The target is a DUF3047 domain-containing protein from Gammaproteobacteria. Its site spans a short helical segment, neighbouring strands and the surrounding loops, and the binder is a nanobody. All structures and effects described here come from computational prediction, not measurement.

Target sequence: MLRWIIFLYSVAVCVNVQAATNVTLLSDNGIESWASKVFSGESIYSVEDYKGRLALKALSHHSASGLVLEKQIDLIATPYLNWSWLVEQTLSQLDEQSKAGDDFVARVYVVIDGGFMVWNTKSLNYVWSSNQDKGLVWNNAFAGSSVKMMSVRGQQSQQGLWYEEKRNVYQDLIETFGDKGSQKANRKAYQYIDMIAIMTDTDNSGKDAETYYGDIIFTEK

Starting nanobody, numbered sequentially along the chain: QVQLVESGGGLVQAGGSLRLSCAASGSIDDFLPIGWYRQAPGKQRELVAAIVAQIKDSYADSVKGRFTISRGNAKNTVYLQMNSLSVEDTAVYYCAAREPTDNPDSDEDEVDFYWGQGTQVTVSS

Initially, binder P33, Y37 and R98 lie against target W119, I55 rests on the strands, and K56 and D57 form salt bridges with target D113 and K37, respectively. Each mutant is made from, and compared with, the best nanobody so far, called the template.

With F31→M, the modelled complex seems about as tightly bound. In CDR1, phenylalanine only grazes target F142 and G144, whereas methionine settles against F142 as the pose shifts. The closer contact brings no clear benefit, and the template stands.

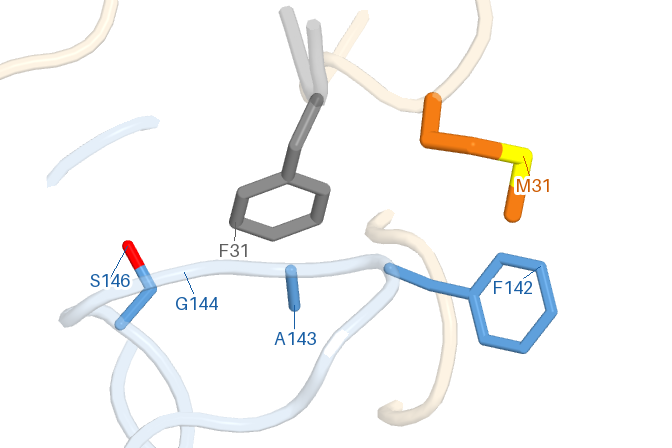
F31→M near target F142, A143, G144 and S146, with the old side chain gray, the new one orange and target residues blue. Here and below, any dashes link polar atoms that lie close in one sampled model; the text goes by what most predictions agree on, which may be fewer bonds.

For P33→V, the prediction is greatly enhanced binding. Proline touches target W119, while valine reaches both V118 and W119. The pose shifts: binder L47 leaves V118, but D29, D30 and L32 engage target F142, K99 and W119, respectively. Replacing the rigid proline may let CDR1 fit this surface better. This mutant becomes the template.

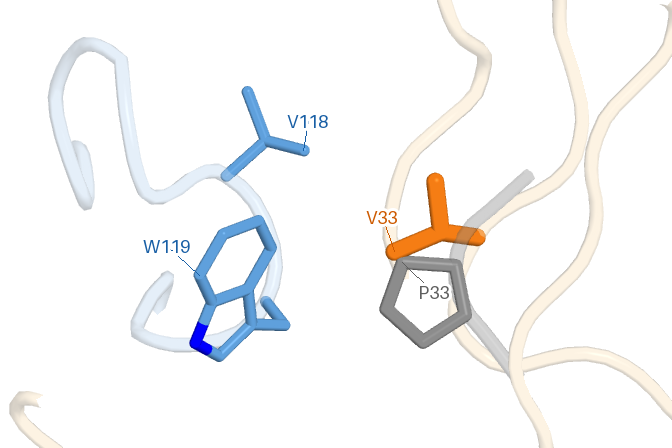
P33→V beside target V118 and W119.

Binding with A53→V + I55→V + D105→L is expected to stay put. In CDR2, residue 53 remains marginal and the shorter V55 loses target Y109. In CDR3, L105 trades salt bridges with target K122 and K180 for packing against K122, S145, S146 and F177. Gains and losses may cancel, and none of the mutations is kept.

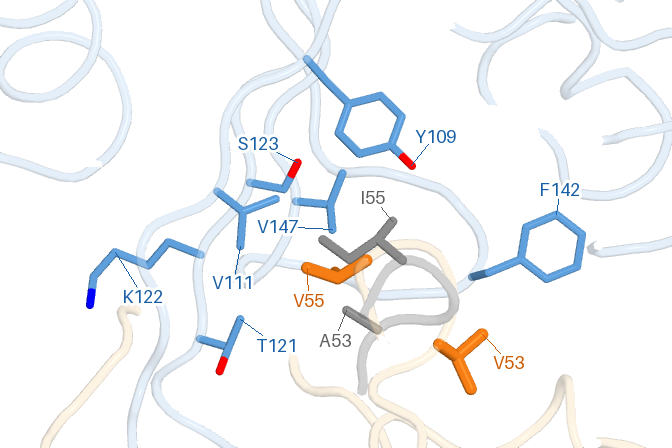
I55→V and A53→V among target Y109, V111, S123, F142 and V147.

With K56→H, the computed affinity stays roughly where it was. This CDR2 residue gives up salt bridges with target E70 and D113 and instead lies against M195. The charge therefore appears dispensable, at least when other packing replaces it. The template retains lysine.

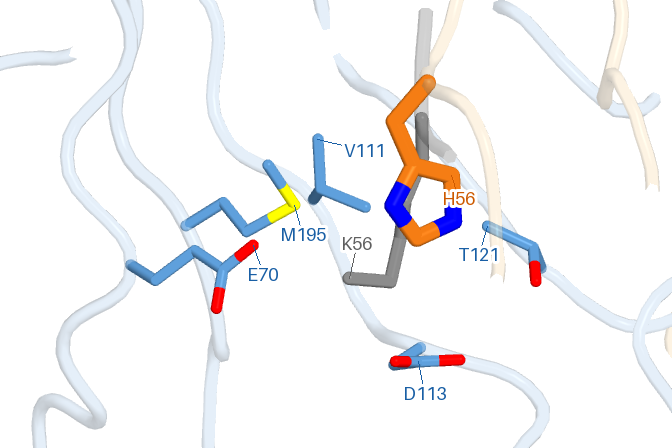
K56→H near target E70, D113 and M195.

With D29→I + K56→S, the modelled complex seems far more loosely bound. Residue 29 loses its hold on target F142, and the small serine forfeits the bridges to E70 and D113 while only brushing M195. Unlike histidine, serine offers little packing in return, although either mutation could be responsible. Neither is kept.

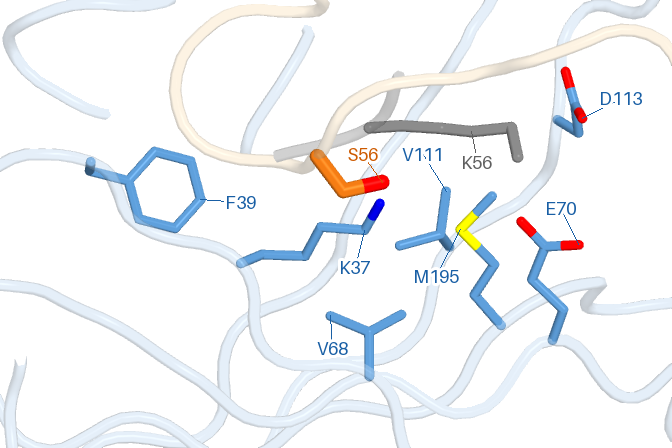
K56→S near target K37, V68, E70, D113 and M195.

For A53→L + R98→L, the prediction is enhanced binding. Where alanine scarcely reaches the target, L53 sits against its T121, K122 and V147, and binder I55 gains target K37, F39 and V68. In CDR3, L98 preserves the contact with target W119 while shedding a charge. Better filling at 53 is a plausible cause, but it is not isolated. Both mutations enter the template.

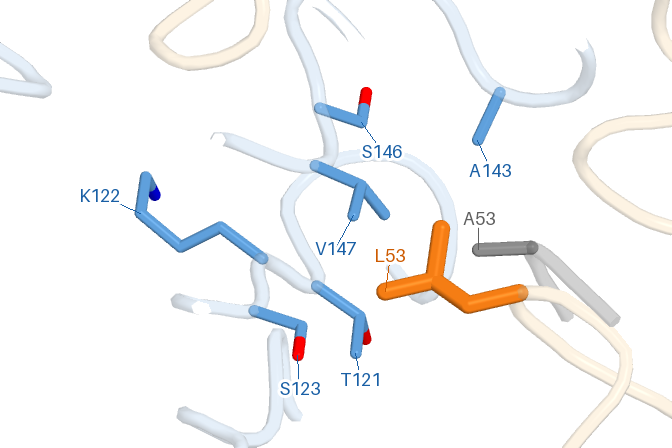
A53→L among target T121, K122, A143 and V147.

Binding with D29→L + D30→K + D109→A is expected to go down. L29 leaves target F142, and the charge reversal at 30 removes the salt bridge with target K99. CDR3 residue 109 is peripheral before and after, which suggests that the cost lies in CDR1. The template is unchanged.

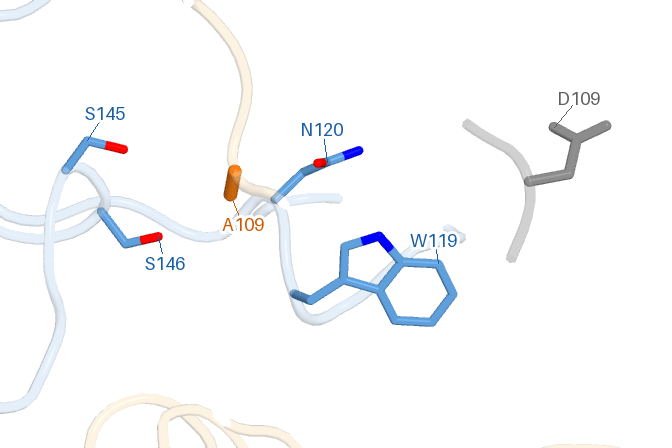
D109→A near target W119 and N120, with the old binder laid onto the new pose.

With D57→Y + P100→Y + V111→A, the computed affinity falls sharply. Y57 still touches target K37 but cannot pair with its charge. In CDR3, Y100 extends from target A143 onto F142, and A111 keeps contact with target W119. Meanwhile, binder D29 and D30 lose F142 and K99, perhaps because Y100 crowds CDR1. The set is discarded.

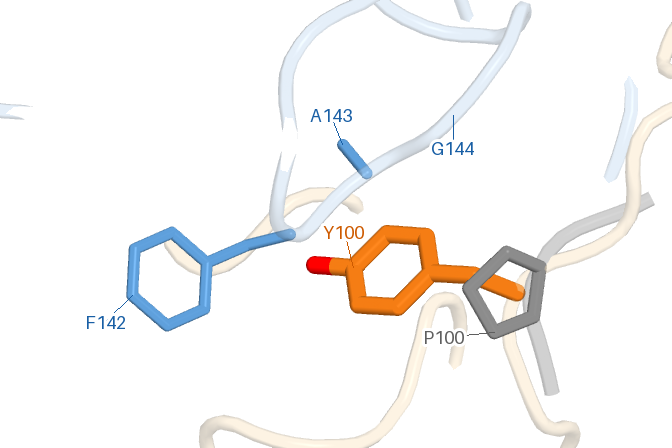
P100→Y beside target F142, A143 and G144.

With L53→I + P104→Y + S106→K, the modelled complex seems more tightly bound. I53 retains target T121 and V147 and exchanges K122 for the nonpolar V111 and A143. Y104 lies against target K122, S145 and F177, where proline only skims S145. Residue 106, previously without a stable contact, makes backbone hydrogen bonds to target W119 and N120. The benefit may be shared between CDR2 and CDR3, and all three mutations join the template.

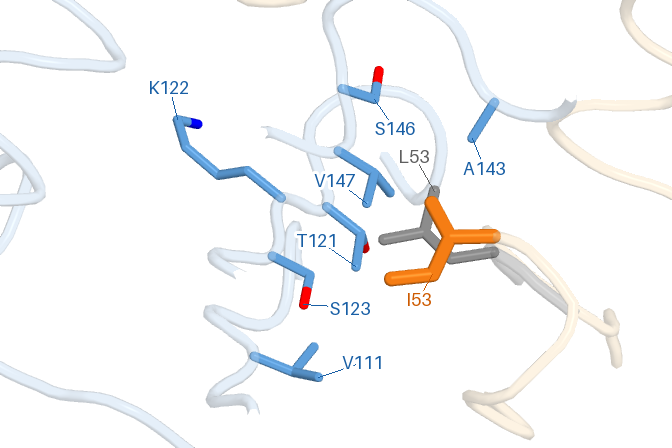
L53→I among target V111, T121, K122, A143 and V147.

For V52→Y, the prediction is greatly reduced binding. The CDR2 tyrosine keeps valine's contacts with target V118 and T121 and adds W119. However, binder V33 loses W119, and K56 loses its bridge to target E70. The large ring probably disturbs an already close fit, so valine stays.

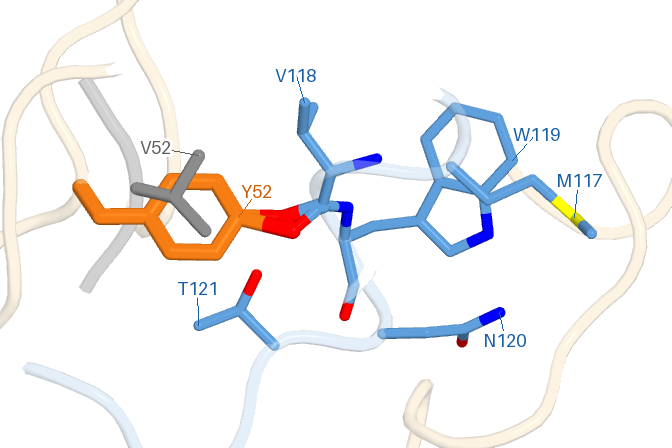
V52→Y beside target V118, W119 and T121.

Binding with I55→T + S58→K is expected to drop steeply. Isoleucine covers target K37, F39, V68, Y109 and M195, whereas threonine manages only a backbone hydrogen bond to K37 and contact with T121. K58 engages target D113 and V118, which serine hardly reaches, but its salt bridge to D113 replaces that of binder K56. Lost hydrophobic packing is a likely cost, and neither mutation is kept.

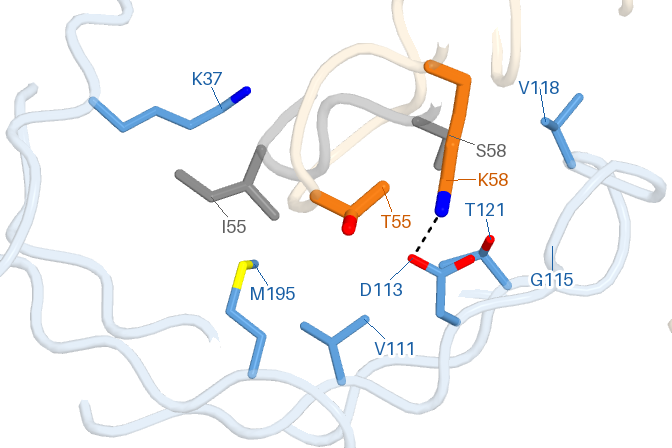
I55→T and S58→K near target K37, D113, V118, T121 and M195.

With D29→A + I53→W, the computed affinity falls. A29 still rests on target F142, but W53 abandons target V111, T121, A143 and V147 and turns to F142 as well. Tryptophan seems too large for the space that isoleucine occupies, though losing the aspartate may also matter. The template stands.

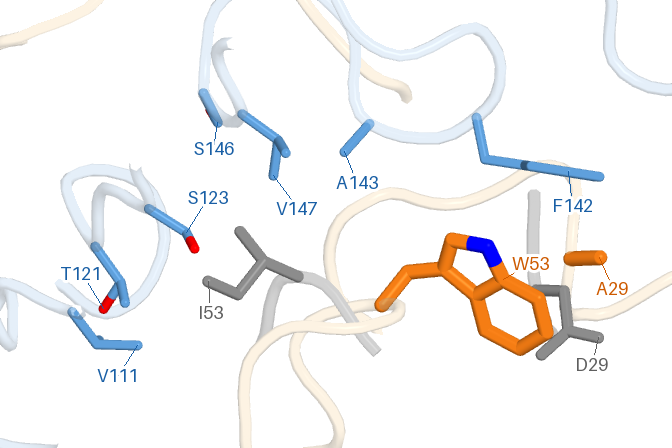
I53→W and D29→A with target V111, T121, F142, A143 and V147.

With I55→W, the modelled complex seems about as tightly bound. Tryptophan preserves isoleucine's contacts and adds target V111 and a backbone hydrogen bond to K37, while binder K56 loses its bridge to target E70. This surface apparently accommodates bulk without rewarding it, and isoleucine is retained.

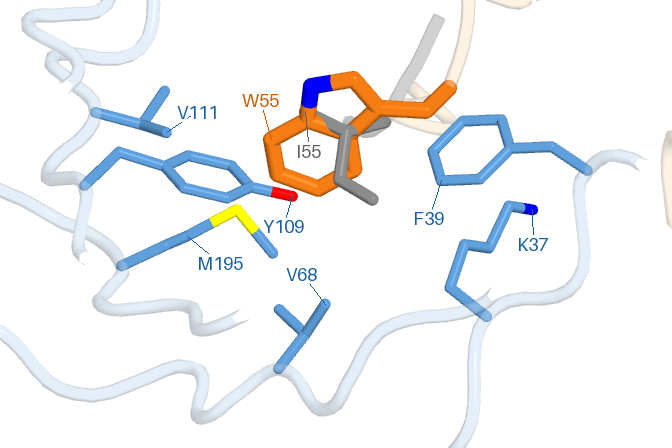
I55→W against target K37, F39, V68, Y109, V111 and M195.

For D105→N + K106→Y, the prediction is essentially unchanged binding. N105 loses the salt bridges with target K122 and K180, and both positions lose their backbone hydrogen bonds to the target helix. Y106 may compensate by lying against target K122 and F177 and hydrogen bonding to K180 and Y190. The pair is not carried forward.

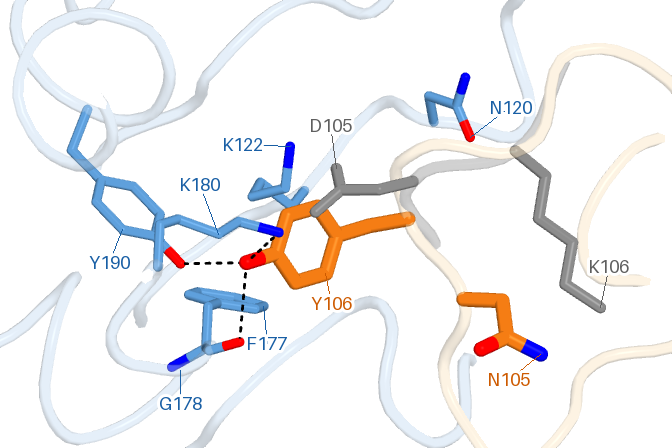
K106→Y and D105→N near target N120, K122, F177, K180 and Y190, with the old binder laid onto the new pose.

Binding with N103→Q + V111→W is expected to go down. Residue 103 remains at the fringe of target S145, while binder W111, despite its size, touches target W119 less than valine does. Binder D105 also loses its bridge to target K122, and K106 its hydrogen bond to W119, suggesting that CDR3 is displaced. Both mutations are dropped.

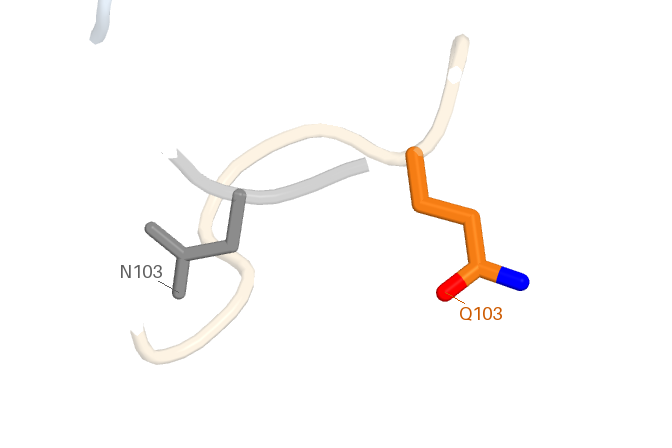
N103→Q, with the old binder laid onto the new pose and no target residue close enough to be drawn.

With K106→L + F113→W, the computed affinity stays about where it was. L106 makes the same backbone hydrogen bonds to target W119 and N120, so these apparently do not require lysine. At CDR3 position 113, either aromatic ring lies against W119. The template is unchanged.

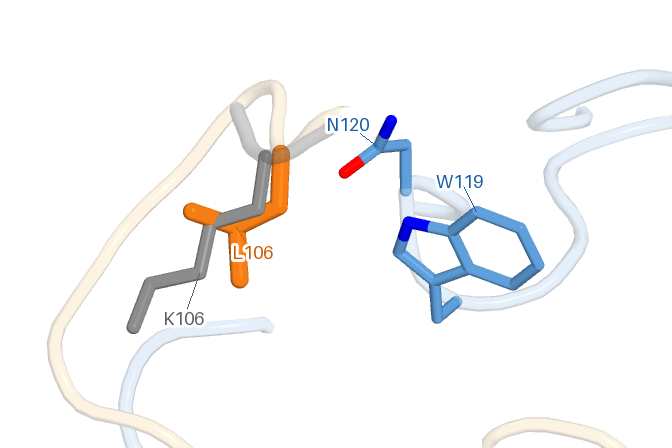
K106→L beside target W119 and N120.

The best design of the series carries P33→V + A53→I + R98→L + P104→Y + S106→K and is predicted to bind far more tightly than the starting nanobody, with a confidently modelled interface.

Final sequence: QVQLVESGGGLVQAGGSLRLSCAASGSIDDFLVIGWYRQAPGKQRELVAAIVIQIKDSYADSVKGRFTISRGNAKNTVYLQMNSLSVEDTAVYYCAALEPTDNYDKDEDEVDFYWGQGTQVTVSS

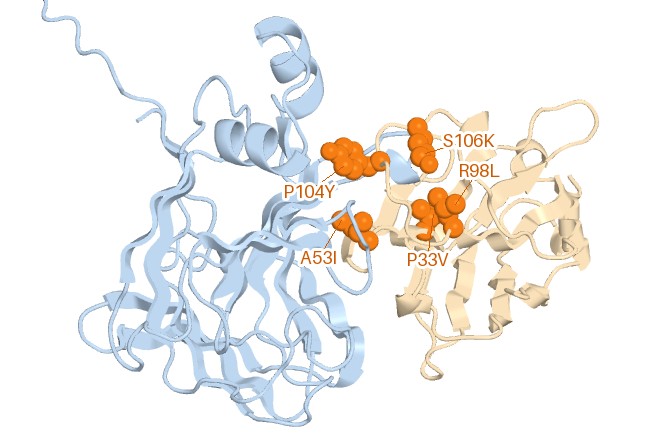
The whole final complex, with the target pale blue, the binder pale orange and side chains that differ from the start as orange spheres.

The predictions favor a binder that surrounds target V118 and W119 with nonpolar side chains, here L32, V33, V52, L98, V111 and an aromatic residue at 113. The clearest evidence is for valine at 33 and 52, where single mutations isolate the effect. Against the target strands, they favor a medium aliphatic residue at 53 and a substantial hydrophobe, isoleucine or tryptophan, at 55. Tyrosine at 104 extends the interface toward target F177, while position 106 tolerates varied side chains.

Around this core, the favored design pairs binder D30, D57 and D105 with target lysines, rests D29 on target F142 and sets K56 against target E70 and D113, although the charges at 56 and 105 appear replaceable when new packing compensates. The predictions disfavor tyrosine at 52. On the weaker evidence of combined mutations, they also disfavor bulky aromatics at binder positions 53, 100 and 111, small polar residues at 55 and 56, and removal of the aspartates at 29, 30 and 57.